Engineer: Our target is a hydrogenase maturation protease from Bacilli, and the chain shown may be only one of its domains. The binder is a nanobody.
Target: MKCQITETGYLQIPSEIAQRYFATGAVIAILDEHDLLIMPVNYVGAGGLILKYRNAKGDRSVLVSELLPDDVDYGPRTVEWDENALALRIPLYVK
Starting nanobody: EVQLVESGGGLVQAGGSLRLSCVASGIDIRRNLLAWYRQPPGNERDWVATIFRVYREYADSVKGRFTVSRDNAKNTLYLQMNSLEPEDTATYYCWDYRNDIWGQGTLVTVSS

Structure prediction before any mutation:
Amino acid sequence: MKCQITETGYLQIPSEIAQRYFATGAVIAILDEHDLLIMPVNYVGAGGLILKYRNAKGDRSVLVSELLPDDVDYGPRTVEWDENALALRIPLYVK
Amino acid sequence: EVQLVESGGGLVQAGGSLRLSCVASGIDIRRNLLAWYRQPPGNERDWVATIFRVYREYADSVKGRFTVSRDNAKNTLYLQMNSLEPEDTATYYCWDYRNDIWGQGTLVTVSS
């Protein structure tokens, strides 16, 4: 599975990932060491984020720039669903 | 069976301190994301603080005044609240992300 980090600090989530894991569109985003974790929630409250639609195909995005260290490059990321954290895991540092 | 029980709420004067506890049973708090929320009278439930492994994060309104921590041996989550203000008056809830379980809440009242 692949996601994209944009130059402007957005995480782009393809529709197939968004439909499978993020149906509500409400998430919690946190750092776990060098990885970004995106956790689906049933409602956002004041501490959560809303995934925006990017197109009619259902691709989504969320601003994560405040979580990203200054030295993280933009570009594609190979992501996985982490069953222990119940979260999409996005490695921030790739080779 | 998963259960969360909050305690430590009460009446305190502005500038005072309280420590809230959330005792968990049926879950291992070391591996779970846990959070504190609060519901002011007549308002929606607002996020306060999150703890996951070494990660800690706080709402802007409480940064520098509140500290979330845990005691793994007691399976207990804590919220240390310092420099309390009247706007901190609320029922405080702990929440377990994995099971989507809330405690019953503990009332904190801060008088001016």
How does this starting design sit?

Analyst: First, a caution: the structures and the outcomes we discuss are all computed, and nothing here has been measured. Binder numbering simply runs along the chain. In the model, the nanobody covers a greasy patch of target strands, with Ile28, Ile30, Leu37, Met39 and Leu86, edged by polar loops. From CDR1, the binder's Leu33 reaches Ile30 and Met39. CDR2 brings Phe52, Arg53 and Tyr55 over the strands, while CDR3 supplies Trp95, Tyr97, Arg98 and Asp100. Framework residues Trp47 and Trp102 touch the target's Gly47 and Tyr43. This design is the reference until a mutant ranks above it.

Engineer: Take D100V first. What does Asp100 do in CDR3?

Analyst: It hydrogen-bonds to the target's Asn42, in a loop. The mutant ranks far lower, so the reference stands. The model finds no reliable placement for Val100. Valine's side chain cannot hydrogen-bond, which probably leaves Asn42 without its partner.

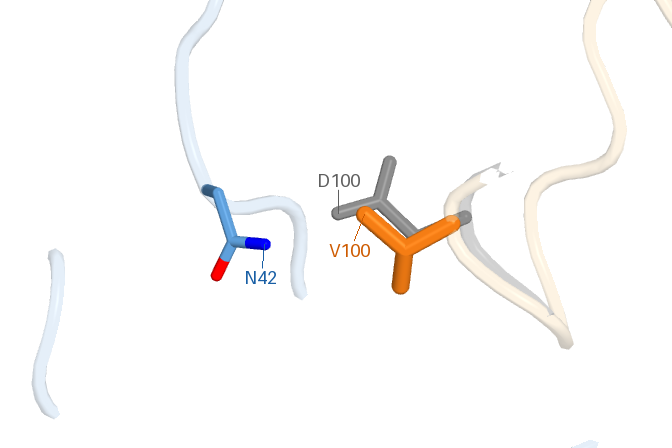
Close-up of D100V laid onto the earlier design's pose, with the old side chain in gray, the new one in orange and the target's Asn42 in blue. In every panel, a dashed line is a polar contact in that particular model; the text goes by what most predictions agree on, which may be fewer bonds.

Engineer: Next is R98N, also in CDR3. Asparagine is still polar.

Analyst: Arg98 hydrogen-bonds to the backbone of the target's Glu83 and Asn84 and lies against Leu86. With asparagine there, the modelled interaction gets much weaker, and the reference is unchanged. Asn98 has no dependable position. It is shorter and uncharged, so it likely can't cover the same ground.

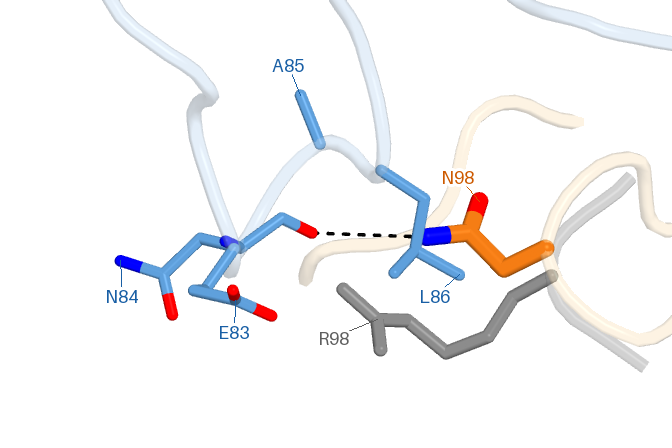
Close-up of R98N with the target's Glu83, Asn84, Ala85 and Leu86.

Engineer: What about L33S in CDR1, where leucine touches the target's Ile30 and Met39?

Analyst: This mutant falls far below the reference, which we keep. Ser33's contacts can't be read with any confidence. A small polar side chain presumably suits two greasy neighbors poorly.

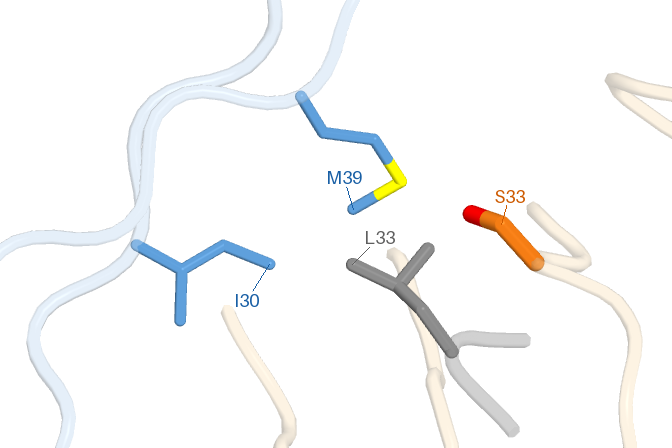
Close-up of L33S with the target's Ile30 and Met39.

Engineer: Back to position 98 with R98Y. Tyrosine is large and can still hydrogen-bond.

Analyst: The arginine it replaces holds the backbone of Glu83 and Asn84 and rests on Leu86. R98Y also ranks far lower, and Arg98 stays. The model cannot settle Tyr98. Size alone doesn't seem to be enough; the loss of arginine's positive charge and its several hydrogen-bonding groups may matter.

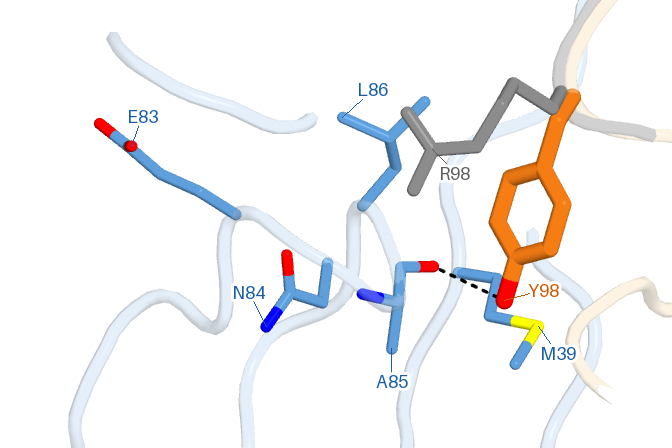
Close-up of R98Y with the target's Met39, Glu83, Asn84, Ala85 and Leu86.

Engineer: Now Y55V in CDR2. Tyr55 lies against the target's Ile30 and Leu31.

Analyst: Here the rank is essentially level, so the change isn't carried forward. Val55 keeps Ile30 but gives up Leu31. Valine is smaller yet still greasy, which may be why so little is lost.

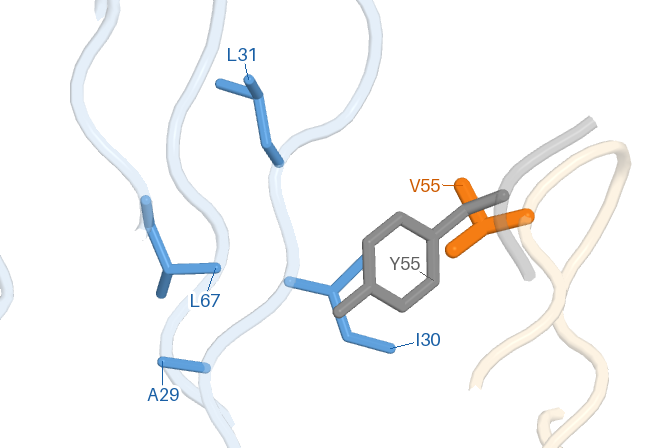
Close-up of Y55V with the target's Ala29, Ile30, Leu31 and Leu67.

Engineer: The next mutant makes two changes, L33F and Y97F. What does Tyr97 add to the Leu33 contacts?

Analyst: Tyr97, in CDR3, lies over the target's Met39, Pro40, Val41 and Leu86, and also hydrogen-bonds to the backbone of Leu86. Together the changes send the mutant far down the ranking, and the reference keeps both original residues. Neither phenylalanine is placed confidently. Phe97 lacks the hydroxyl for that hydrogen bond, a plausible cost, but the pair can't tell us which change hurts.

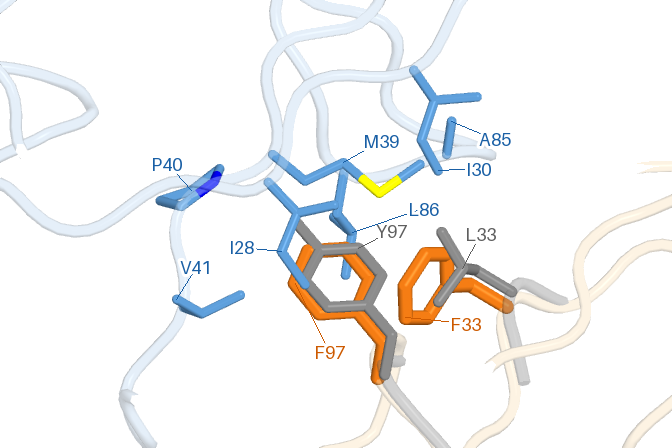
Close-up of Y97F and L33F with the target's Ile28, Ile30, Met39, Pro40, Val41, Ala85 and Leu86.

Engineer: Another pair: R53K in CDR2 with D100Y in CDR3. Lysine keeps the positive charge.

Analyst: Arg53 forms a salt bridge with the target's Asp32, though it also sits close to Arg89, a like charge. Asp100 holds Asn42. The modelled interaction gets much weaker, and neither change is kept. Both new side chains lack a trustworthy pose. Losing Asp100 was costly in D100V, so D100Y could account for much of this; R53K remains unjudged.

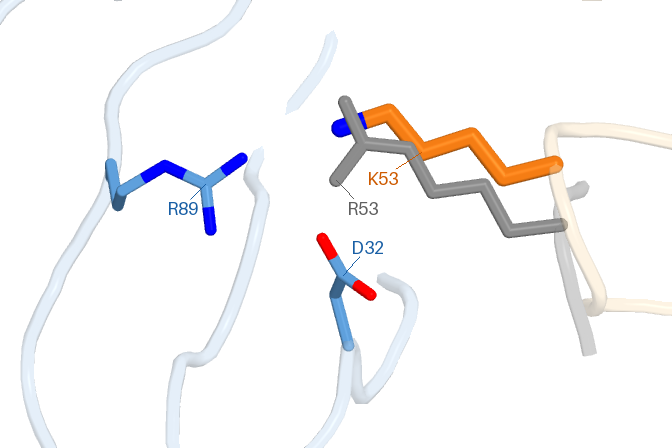
Close-up of R53K with the target's Asp32 and Arg89.

Engineer: Try Y97I alone, then. Isoleucine should like a greasy surface.

Analyst: Tyr97 has that surface, Met39 through Val41 plus Leu86, but it has the backbone hydrogen bond too. Y97I ranks far below the reference, which doesn't change. Ile97 gets no clear placement. Isoleucine offers grease without a ring or a hydroxyl, and that is probably too little here.

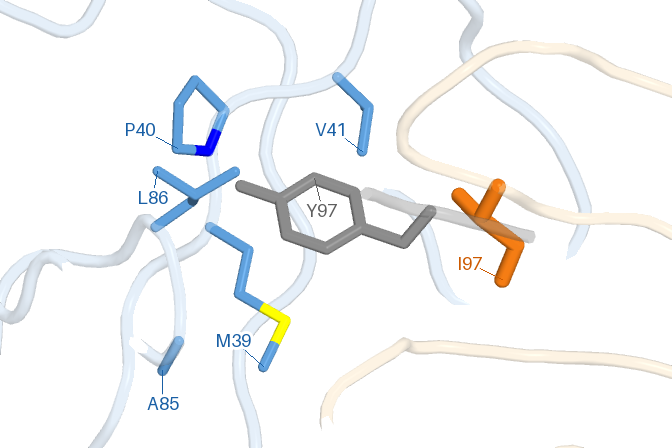
Close-up of Y97I with the target's Met39, Pro40, Val41, Ala85 and Leu86.

Engineer: What if the ring stays, as in Y97W, while CDR2 takes F52I?

Analyst: Phe52 lies on the target's Ile30, Asp32 and Leu37, and Tyr97 has the contacts just described. This mutant ranks far lower as well, leaving the reference as it was. No confident contacts emerge for Ile52 or Trp97. One change removes a ring and the other installs a bulkier one, so the blame can't be divided from this result.

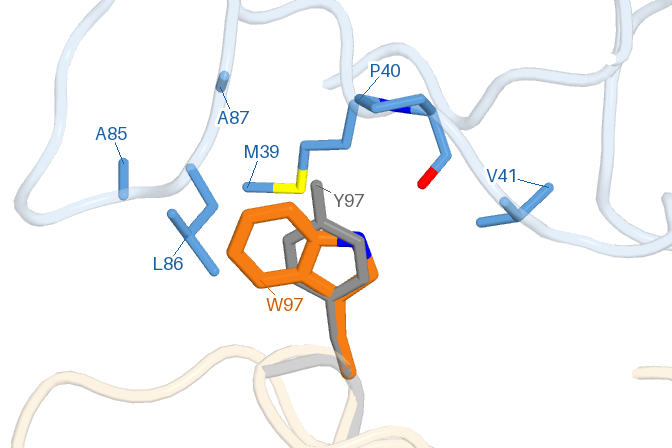
Close-up of Y97W laid onto the earlier design's pose, with the target's Met39, Pro40, Val41, Ala85, Leu86 and Ala87.

Engineer: Two CDR2 changes next, F52L and Y55P.

Analyst: Those residues cover Ile30, Asp32 and Leu37 from position 52, and Ile30 and Leu31 from position 55. The modelled interaction is far weaker with both replaced, and both originals stay. The model is unsure where Leu52 and Pro55 go. Y55V was tolerated, but proline also stiffens the backbone, so either change could be responsible.

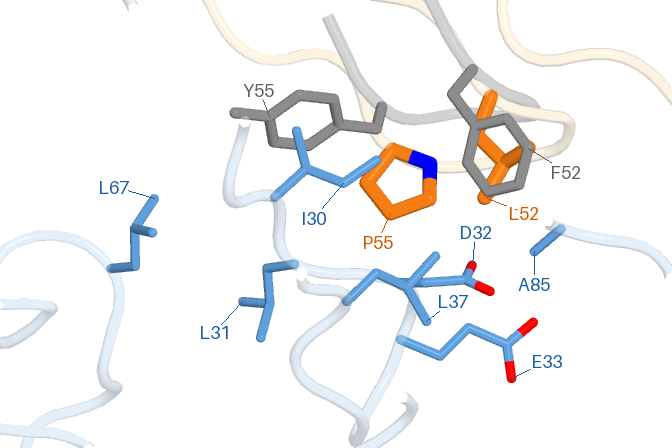
Close-up of F52L and Y55P with the target's Ile30, Leu31, Asp32, Glu33, Leu37, Leu67 and Ala85.

Engineer: F52N isolates position 52. Could a polar side chain suit Asp32?

Analyst: Apparently not this one. The mutant ranks lower, a clear drop though a smaller one than most so far, and Phe52 remains. Asn52 has no reliable pose. Asparagine lacks the ring and the greasy bulk that face Ile30 and Leu37, a likely reason for the loss.

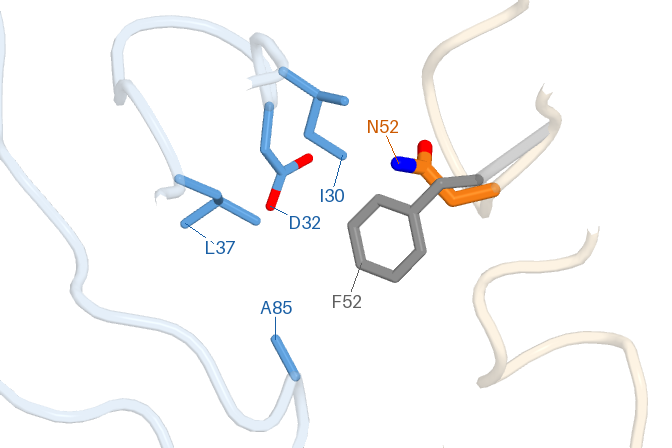
Close-up of F52N laid onto the earlier design's pose, with the target's Ile30, Asp32, Leu37 and Ala85.

Engineer: Now Y55F paired with Y97G.

Analyst: Tyr55 touches Ile30 and Leu31; Tyr97 covers Met39, Pro40, Val41 and Leu86 and bonds to Leu86's backbone. The mutant drops far down the ranking, and the reference holds. Neither new residue is confidently positioned. Glycine has no side chain to replace any of Tyr97's contacts, so it is the likelier culprit, but Y55F isn't tested separately.

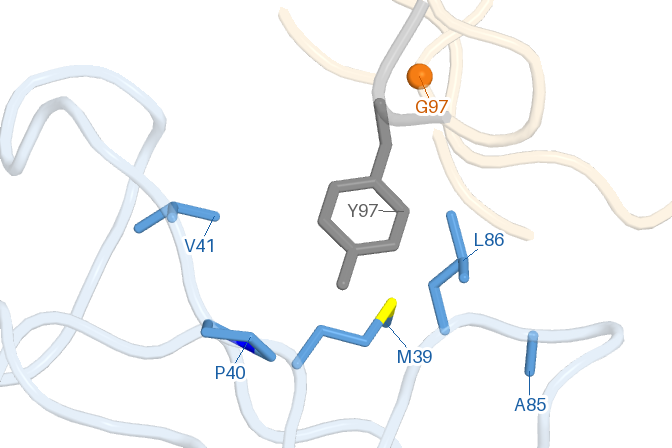
Close-up of Y97G with the target's Met39, Pro40, Val41, Ala85 and Leu86.

Engineer: Position 52 again, with F52Y. The ring stays and a hydroxyl is added beside the target's Ile30, Asp32 and Leu37.

Analyst: This one ranks far higher and becomes the new reference. Tyr52 touches the same three residues, and the neighboring Arg53 gains a salt bridge with the target's Glu33. Tyrosine keeps the aromatic bulk while tolerating polar surroundings better, which may help, though the contacts don't fully explain so large a gain.

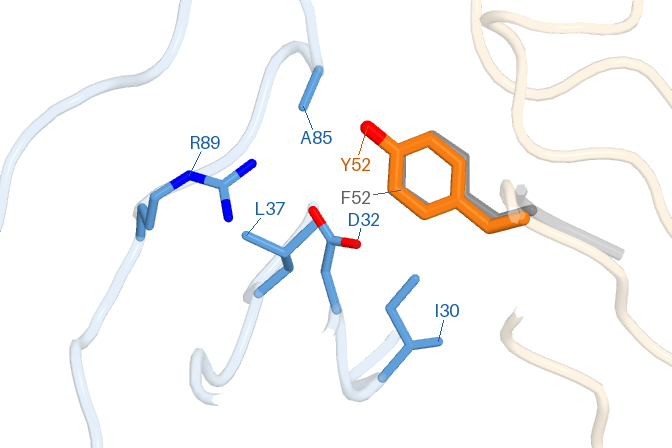
Close-up of F52Y with the target's Ile30, Asp32, Leu37, Ala85 and Arg89.

Engineer: With Tyr52 in place, consider W95I in CDR3. Trp95 touches the target's Ile28.

Analyst: W95I makes the modelled interaction much weaker, so Trp95 stays. Ile95 can't be placed with confidence. Isoleucine is greasy but smaller and not aromatic, and it probably fills less of the space.

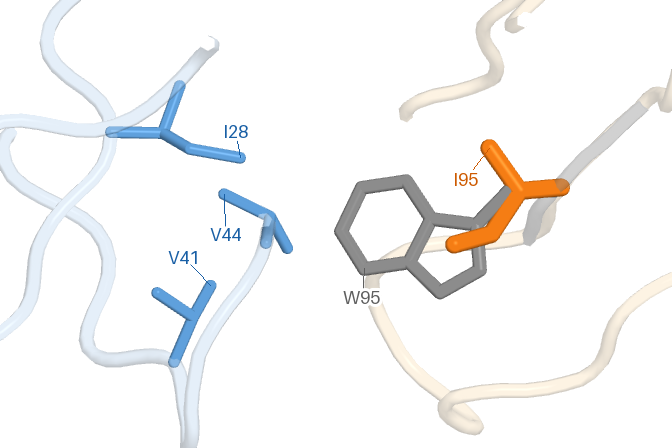
Close-up of W95I laid onto the earlier design's pose, with the target's Ile28, Val41 and Val44.

Engineer: Does Y97T fare differently on this reference? Threonine at least has a hydroxyl.

Analyst: Tyr97 now touches Met39, Val41 and Leu86 and still bonds to Leu86's backbone. Y97T ranks far lower, and the reference is retained. Thr97 has no settled pose. A hydroxyl on so small a side chain likely cannot make up for the missing ring.

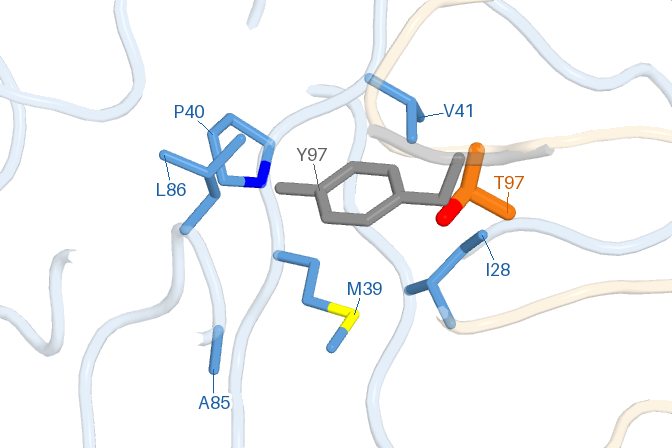
Close-up of Y97T laid onto the earlier design's pose, with the target's Ile28, Met39, Pro40, Val41, Ala85 and Leu86.

Engineer: And Y97W by itself, against those same Tyr97 contacts?

Analyst: It too ranks far below the reference, which still carries Tyr97. The model gives Trp97 no firm position. Tryptophan is aromatic but larger and has no hydroxyl, so it is probably a poor stand-in.

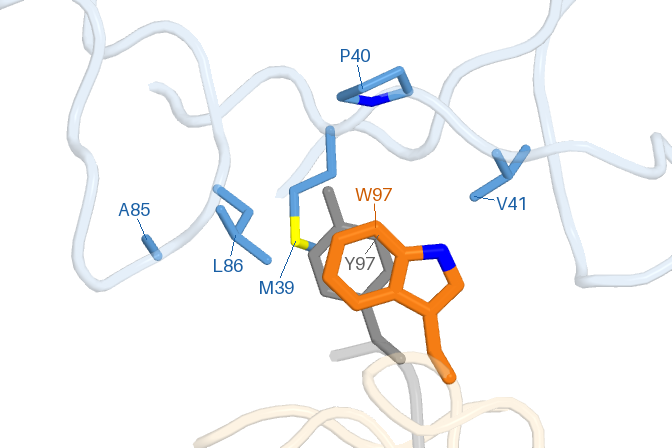
Close-up of Y97W with the target's Met39, Pro40, Val41, Ala85 and Leu86.

Engineer: The next pair is L34V in CDR1 and V54S in CDR2. What do those residues touch?

Analyst: Neither has a steady contact with the target. The mutant ranks higher, a plain gain, and both changes join the reference. Val34 and Ser54 make no steady contact either, so the contacts don't explain the result. An indirect effect within the nanobody is possible, and the two changes can't be separated.

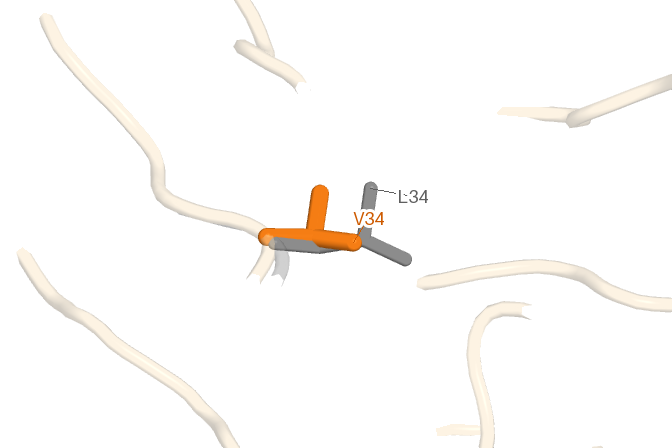
Close-up of L34V, with no target residue close enough to be drawn.

Engineer: On that reference, R98T. Arg98 now bonds to the backbone of the target's Asn84 and lies on Leu86.

Analyst: R98T ranks lower, so it is set aside. Thr98 only grazes Leu86, and elsewhere the binder's Tyr55 loses its contact with the target's Leu67. Threonine is short and uncharged, which probably explains the lost reach.

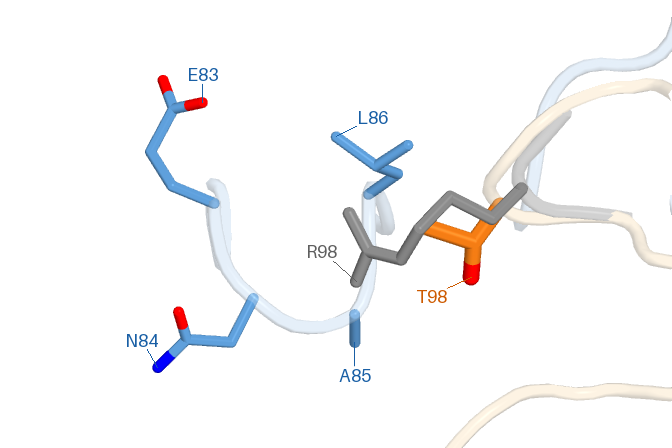
Close-up of R98T with the target's Glu83, Asn84, Ala85 and Leu86.

Engineer: Which design ends up on top?

Analyst: The one carrying F52Y, L34V and V54S. It ranks far above the start, with moderate confidence in its modelled interface.
Final nanobody: EVQLVESGGGLVQAGGSLRLSCVASGIDIRRNLVAWYRQPPGNERDWVATIYRSYREYADSVKGRFTVSRDNAKNTLYLQMNSLEPEDTATYYCWDYRNDIWGQGTLVTVSS

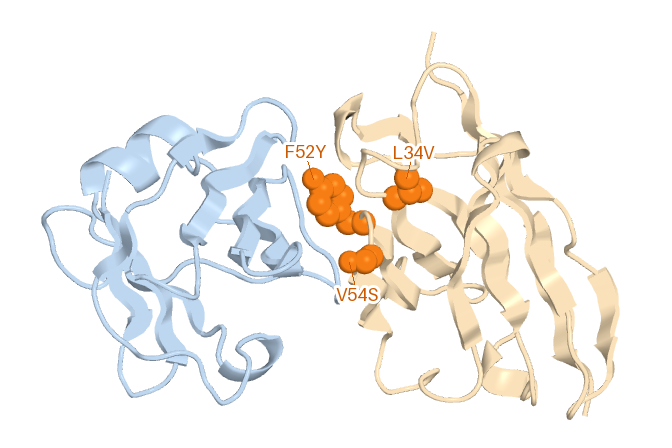
The whole final complex, with the target in pale blue, the binder in pale orange and the side chains that differ from the start as orange spheres.

Engineer: So what does this target want from a binder?

Analyst: The predictions favor greasy and aromatic side chains over the strands, with polar and charged ones at the rim. Position 97 is the strictest: tyrosine offers both a ring and a hydroxyl, and isoleucine, threonine and tryptophan each fail alone. Position 52 favors an aromatic, tyrosine above phenylalanine, while asparagine loses. Position 95 favors tryptophan over isoleucine, and position 33 favors leucine over serine.

At the rim, position 98 favors arginine; asparagine, tyrosine and threonine all rank lower. Position 100 favors aspartate facing Asn42, since valine fails alone. Arg53 pairs with Asp32 and Glu33, but lysine was tried only alongside D100Y, so the need for arginine itself is unproven. Position 55 looks more forgiving, as valine holds level there.

What to avoid, then, is small or polar side chains against the greasy strands, and uncharged substitutes for Arg98 or Asp100. The gain from L34V with V54S is a reminder that residues away from the interface can matter too, even when the model doesn't show why.